# Varying a minibinder against a DUF3888 protein

The surface the binder covered on its target, a DUF3888 domain-containing protein from Bacillales, was a largely hydrophobic patch where helix met sheet, bordered by loops and an exposed strand edge. All structures and outcomes here were predicted computationally, and none was checked by experiment.

Target sequence: MDMFFSLLLPNVQEAVSNYYSDYLTISPLVYPYQIKILKMERTNGYRGFIFLVTLEVTPVVGPHNPVGRDQLTFSITPGEVKLKKFKHMETYELPPNWQDIIKKRK

Starting binder sequence: SNEIIFPILSEEDKKEFMKMLSSYMKKLDAIYKKYGKDPELARIYRIAKKAYNELKAGEGLTNDEWQMHSLAFATFSNAVLREGKKLAAQ

The two are predicted to dock like this:
Amino acid sequence: MDMFFSLLLPNVQEAVSNYYSDYLTISPLVYPYQIKILKMERTNGYRGFIFLVTLEVTPVVGPHNPVGRDQLTFSITPGEVKLKKFKHMETYELPPNWQDIIKKRK
Amino acid sequence: SNEIIFPILSEEDKKEFMKMLSSYMKKLDAIYKKYGKDPELARIYRIAKKAYNELKAGEGLTNDEWQMHSLAFATFSNAVLREGKKLAAQ
């Protein structure tokens, strides 16, 4: 399992960075131990040799400040890993010494 | 808690799937011939090859085990392809 997450980590990190880029001035990180598999399935049993894997992740800034809880669905074939869905579940309040990374609306 | 939903594959379905996986394994073998001295490529290739060999043997695998090994192969196949492209661009 840990090696599986390590190989998906670039795809996870890209999705997280893209989502949080409008909210934070730095990109939060996802570490492999913060990934939980929620669902694994095969779509279309014939010729649709596609796995769908749904992960839940808790991106962090610094070593212990979670910024959110997100669910990501990837499609996986031998030749492609593709993000199919990004669902933001929660936003966590940052401690005061980290709030300067939150982008202003103005 | 996990939710795993794998349809039961017939032996004919598995044979058809193995043809596609064999084609990808040949691509990975070629990448390994070119770049197999790179430690990271060698590591991920070895894992993909192991998963492929277990699927090919097929003996004693439940449907869920076969599907998990095929997912592992697909994931590591992507990793080898990605690393191969990175090394080719250097």
């Amino acid at each position: 399992m840990d090696m599986f997450f390590s190989l998906l980590l670039p795809n996870v990190q890209e999705a997280v960075s893209n989502y949080y880029s409008d909210y934070l001035t730095i990109s939060p990180l996802v570490y492999p131990y913060q990934i939980k598999i929620l669902k694994m399935e095969r779509t279309n049993g014939y010729r649709g040799f596609i796995f769908l894997v749904t992960l839940e992740v808790t991106p962090v800034v610094g070593p212990h400040n979670p910024v959110g809880r997100d669910q990501l669905t990837f499609s996986i074939t031998p030749g492609e890993v593709k993000l199919k869905k990004f669902k933001h579940m929660e936003t966590y309040e940052l401690p005061p010494n980290w709030q300067d990374i939150i982008k202003k609306r103005k | 808690s996990n939710e795993i939903i794998f349809p039961i594959l017939s032996e004919e379905d598995k044979k058809e799937f193995m043809k596609m996986l064999s084609s990808y394994m040949k691509k990975l073998d070629a990448i390994y011939k070119k770049y197999g001295k790179d430690p990271e490529l060698a590591r991920i290739y070895r894992i993909a090859k192991k998963a492929y060999n277990e699927l090919k043997a097929g003996e004693g695998l439940t449907n869920d085990e076969w599907q998990m090994h095929s997912l592992a192969f697909a994931t590591f196949s992507n990793a080898v392809l990605r690393e191969g492209k990175k090394l080719a661009a250097q």

The 90-residue binder paired a short strand with the backbone of target L38, M40 and R42. Its first helix lay against target F49 and P78, while its third crossed target F4, L7, F51 and V53 and followed the turn from T77 to E80. In each round, a script chose mutations to apply to the running best.

## Round 1: W66M+M68E

W66M+M68E was expected to weaken the complex greatly. Binder W66 had only grazed target R42, while M68 had rested on target M40. The variant could not be placed reliably. A carboxylate beside methionine may have been costly, but either mutation could have been responsible, and both were dropped.

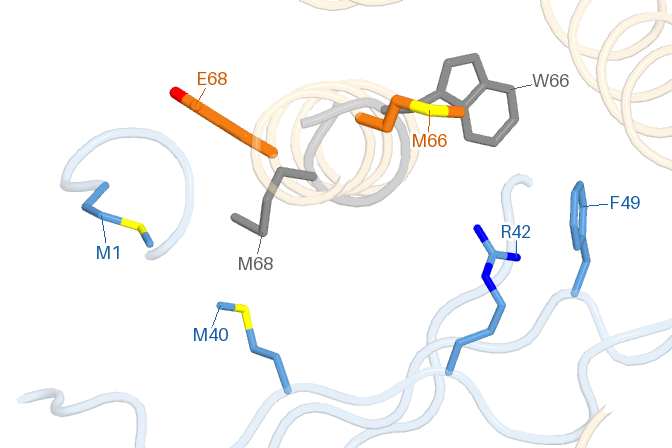
W66M+M68E laid onto the earlier pose near target M1, M40, R42 and F49, with old side chains gray, new ones orange and target residues blue. Only one of the repeated predictions is pictured each time, with dashes for its possible hydrogen bonds; a bond that most other predictions lack is treated as absent in the text.

## Round 2: I4N+L9E

I4N+L9E was expected to leave binding about as it was. Binder I4 and L9 had brushed target M40 and R42, respectively, and neither replacement made steady contact. Binder E3 also lost its backbone pairing, suggesting that this end of the strand could loosen cheaply. The start remained the running best.

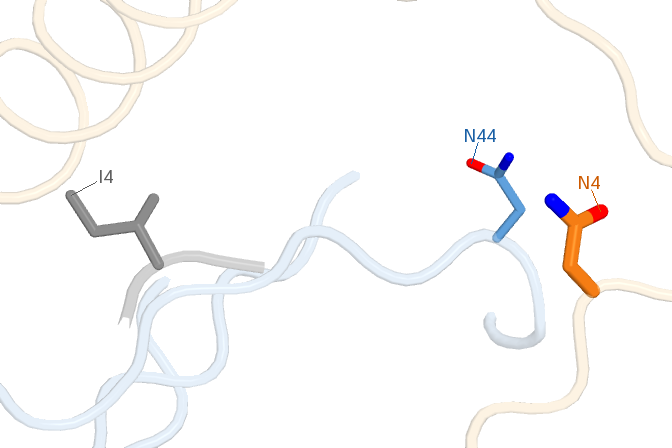
I4N near target N44, with the old binder laid onto the new pose.

## Round 3: E3F+N78T

With E3F+N78T, predicted target engagement was comparable to the running best. Binder F3 leaned on target I37 instead of pairing with L38 and M40. Binder T78, small and polar like asparagine, still hydrogen-bonded to the backbone of the target's turn. Neither mutation was kept.

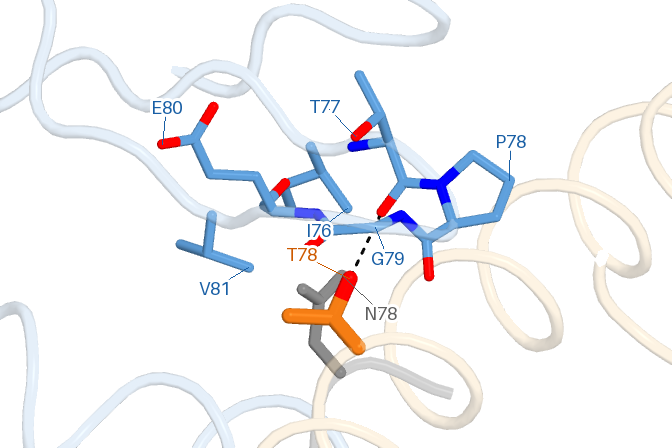
N78T beside target residues I76 through V81.

## Round 4: N78L+A79S

Relative to the running best, N78L+A79S seemed to leave modelled complex formation unaffected. Binder L78 traded hydrogen bonds to the turn for packing that reached target L7, which binder S79 now scarcely touched. Those bonds were apparently replaceable, and the starting design stayed in place.

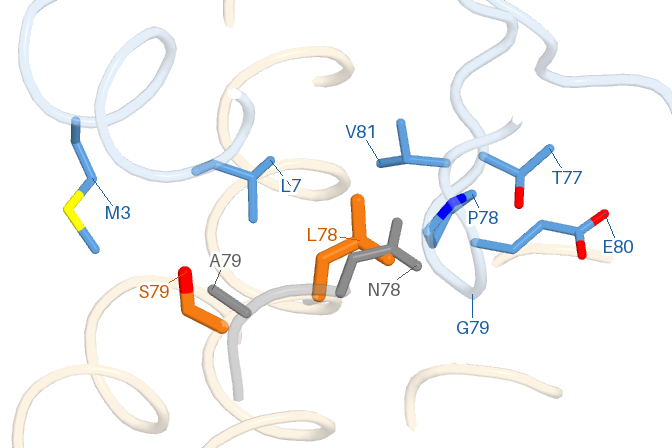
N78L+A79S with target M3, L7 and T77 through V81.

## Round 5: A72M

Once A72M was in the sequence, predicted affinity was much higher. Binder A72 had made no steady contact, whereas methionine reached target M1 and F4, and neighboring binder L71 picked up target M40. The long, flexible side chain probably covered hydrophobic surface that alanine had left open. This became the running best.

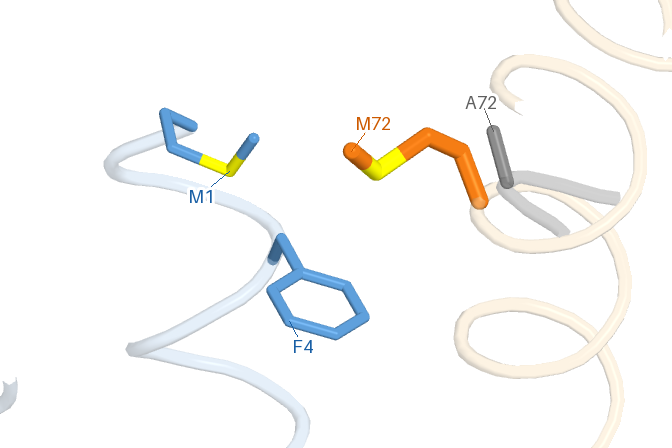
A72M with target M1 and F4.

## Round 6: N2I

Judged against the running best, N2I conferred essentially no change in computed binding. Asparagine and isoleucine both lay against target I37, so the extra hydrophobicity found no new partner. The mutation was set aside.

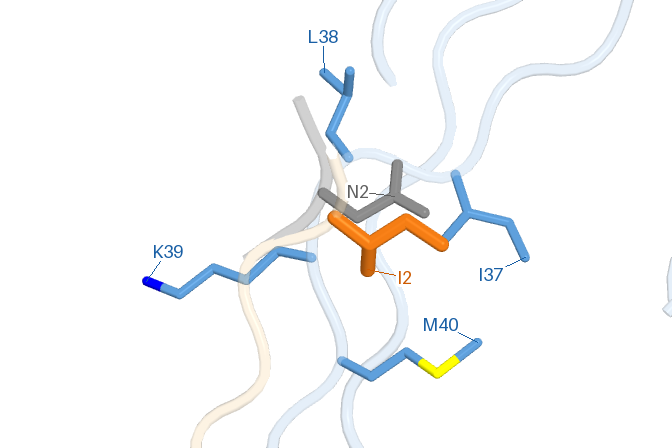
N2I beside target I37, L38, K39 and M40.

## Round 7: Y24R+L71F

Y24R+L71F was expected to destabilize the complex severely and was discarded. Binder Y24 had covered target P78 and G79, and L71 had nestled among target F4, M40, F51, V53 and I76. A rigid ring might have crowded that pocket, but with paired mutations and an uncertain pose, the cause stayed open.

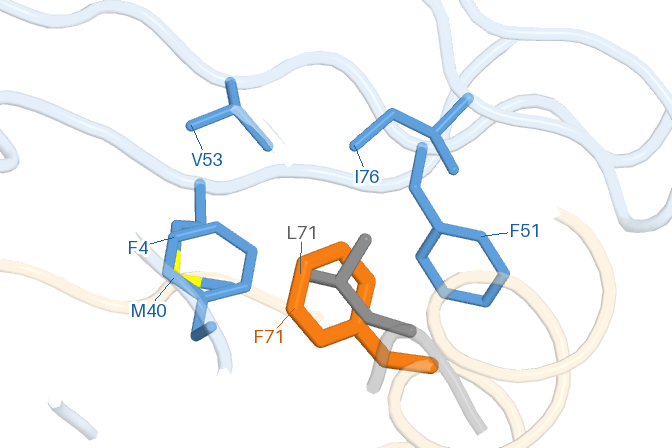
L71F among target F4, M40, F51, V53 and I76.

## Round 8: A74W

A74W was expected to weaken binding sharply and was not retained. Binder A74 had sat against target T77 and P78. Tryptophan exchanged the T77 contact for target F51, while binder S77 lost its hydrogen bond and packing with target P78. The broad indole may have disturbed the seating of the helix.

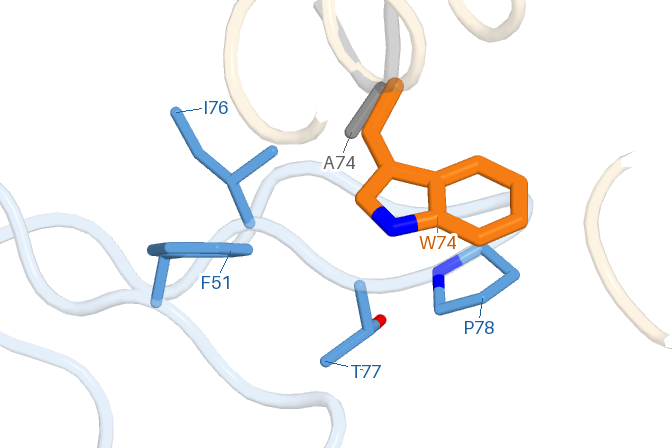
A74W with target F51, I76, T77 and P78.

## Round 9: L71Y+L81A

With L71Y+L81A, predicted engagement fell far below that of the running best, which stood. Binder L71 had filled the hydrophobic pocket and L81 had touched target G79, but the variant had no trustworthy placement. Another setback with an aromatic at binder position 71 suggested a leucine-sized pocket, although neither round isolated that mutation.

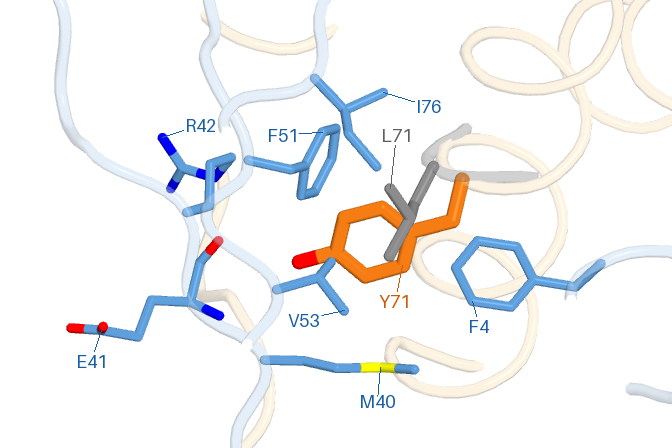
L71Y laid onto the earlier pose among target F4, M40, F51, V53 and I76.

## Round 10: S70N

Relative to the running best, S70N seemed to strongly disfavor the modelled complex and was dropped. Asparagine pressed on target F51, which serine had only skimmed, but binder L71 and M72 lost target M40 and M1, respectively, and binder P7 lost its backbone hydrogen bond to target R42. Perhaps the larger polar group shifted the helix.

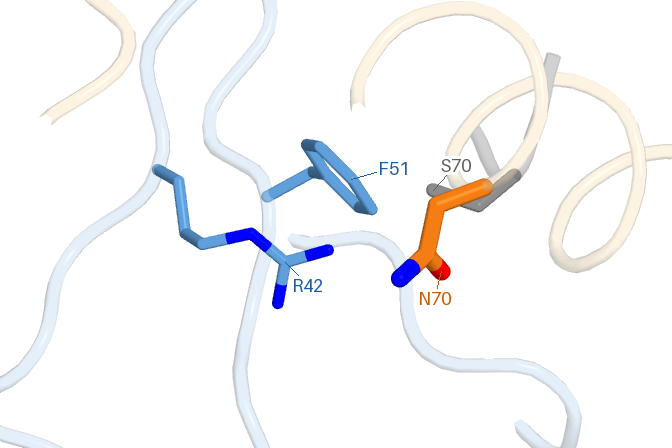
S70N with target R42 and F51.

## Round 11: E16Y

Once E16Y was introduced, predicted affinity was much lower, so glutamate stayed. Binder E16 had made only glancing contact with target F49, and the variant's position on the target was uncertain. The contacts did not explain so large a loss.

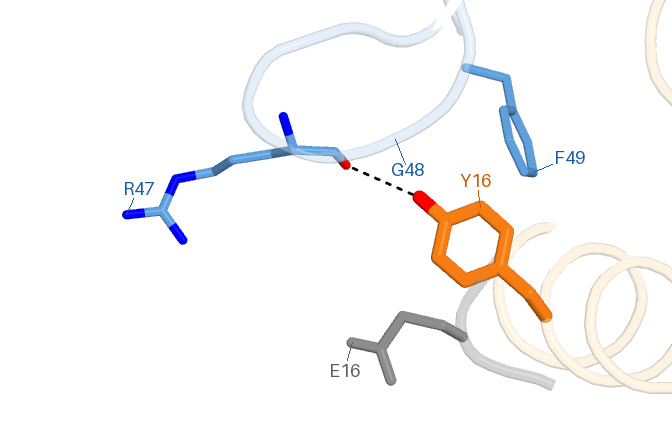
E16Y near target R47, G48 and F49.

## Round 12: N2M+Y24H

Judged against the running best, N2M+Y24H diminished computed binding. Binder M2 reached target M40 as well as I37. Binder H24 hydrogen-bonded to the backbone of target P78 but gave up tyrosine's contact with G79. Reduced coverage of the turn may have mattered, though the mutations were not separated. Neither was kept.

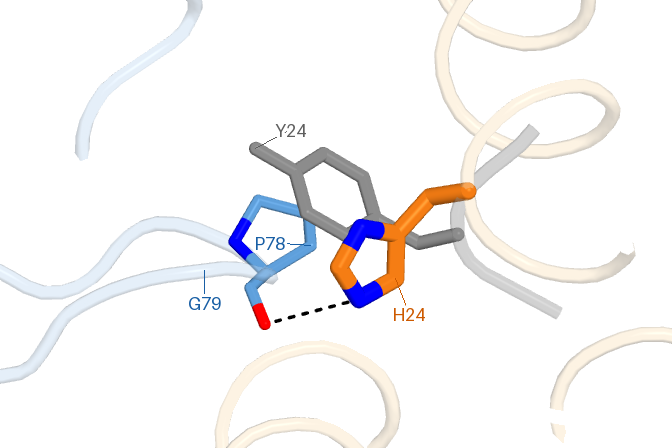
Y24H with target P78 and G79.

## Round 13: N2I+F76A

N2I+F76A was expected to strengthen the complex, and both mutations were carried forward. Binder I2 stayed on target I37, while A76 kept target L7 and released M3. Binder I47 gained target L7, and binder L21 gained target F49. Since N2I alone had been neutral on the same background, the gain pointed to F76A, which possibly let the helices settle closer.

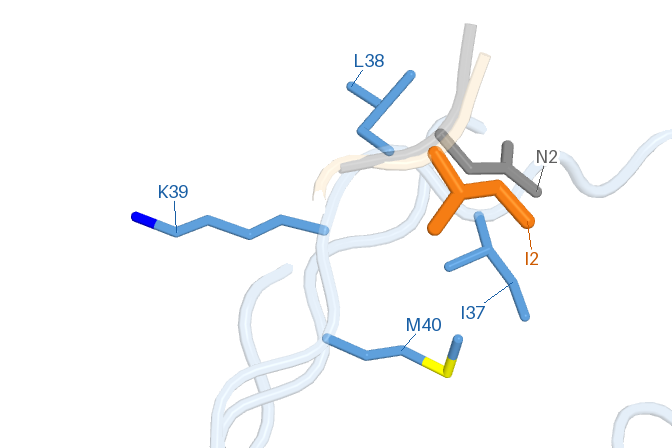
N2I alongside target residues I37 through M40.

## Round 14: F17W

F17W was expected to leave binding much the same and was not adopted. Tryptophan kept target F49 and added G48 and F51, but lost phenylalanine's contact with target R42. The larger ring apparently fitted without net benefit.

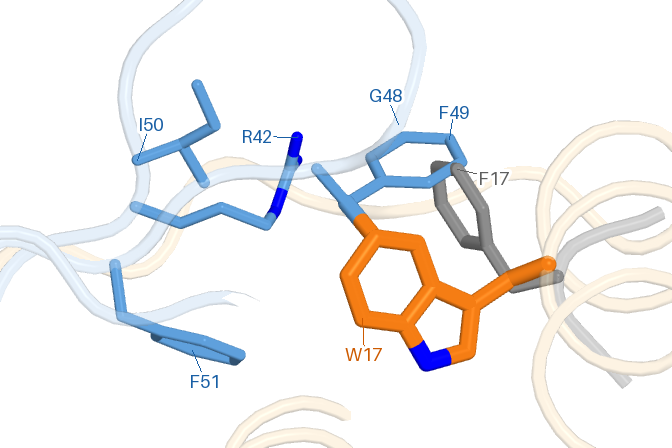
F17W with target R42, G48, F49, I50 and F51.

## Round 15: R43K+A74Y

With R43K+A74Y, predicted engagement roughly matched the running best, which was retained. Binder K43 lost a faint contact with target S6. Binder Y74 spread onto target F49, F51 and I76 and hydrogen-bonded to the F49 backbone. That bond might explain why tyrosine was tolerated where tryptophan was not, although the surrounding sequence also differed.

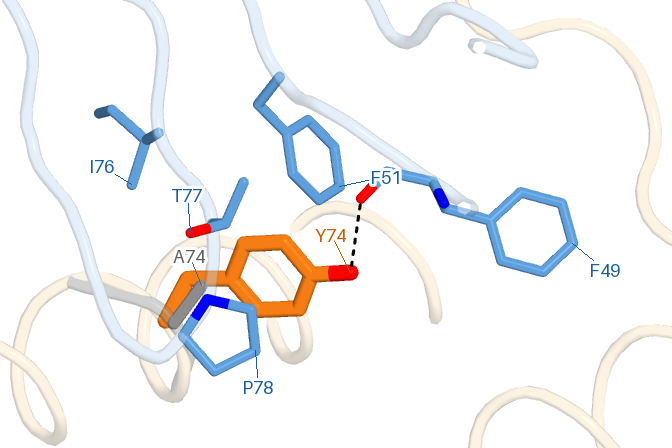
A74Y with target F49, F51, I76, T77 and P78.

## Round 16: F17D+N78A

Relative to the running best, F17D+N78A seemed to favor modelled complex formation, and both mutations were kept. Binder D17 formed a salt bridge with target R42 while still touching F49. Binder A78 shed asparagine's side-chain hydrogen bonds but retained the backbone bond to target P78. Charge pairing was a plausible cause, but neither mutation was tried alone.

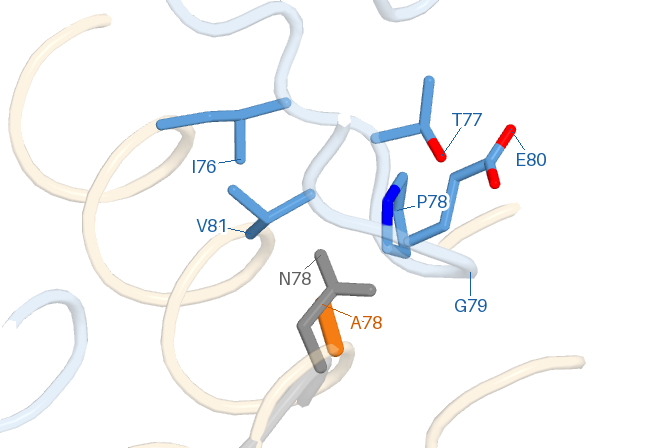
N78A beside target residues I76 through V81.

## Round 17: E3R+D13I

Once E3R+D13I was in place, predicted affinity was essentially unchanged. Binder R3 preserved backbone pairing with target L38 and M40, despite bringing a like charge near K39. Binder I13 only brushed target R42 and Y46, where aspartate had rested on Y46. Both sites seemed permissive, and neither mutation was adopted.

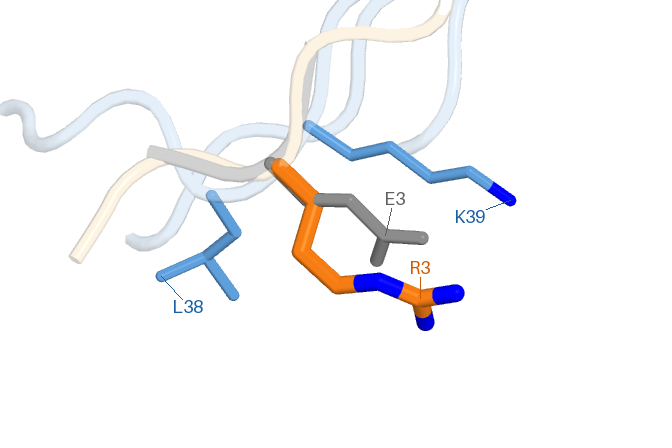
E3R with target L38 and K39.

## What the predictions favored

The best design overall carried N2I+F17D+A72M+F76A+N78A. It was predicted to bind far better than the start, with a confidently modelled interface.

Final binder sequence: SIEIIFPILSEEDKKEDMKMLSSYMKKLDAIYKKYGKDPELARIYRIAKKAYNELKAGEGLTNDEWQMHSLMFATASAAVLREGKKLAAQ

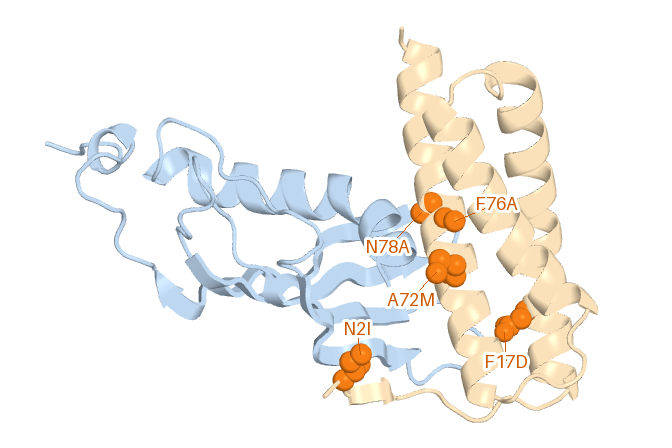
The final complex, with the target pale blue, the binder pale orange and side chains that differ from the start as orange spheres.

The predictions favored a hydrophobic center on the binder's third helix: L71 in the pocket around target F51 and V53, M68 on target M40, T75 against target F4, L7 and L8, and M72, the clearest single gain, reaching target F4. Small side chains suited the surrounding binder positions, with serine at 70 and alanine at 74, 76 and 78, although 74 also accepted tyrosine and 78 was quite tolerant.

At the rim, the favored design paired binder E3 and I5 with the target's strand edge through backbone bonds, laid binder Y24 over target P78 and G79, and set acidic binder D17 against target R42. The predictions argued against tryptophan at binder position 74, asparagine at 70 and tyrosine at 16. Less certainly, because those mutations came in pairs, they also disfavored aromatics at 71, glutamate at 68 and replacement of Y24.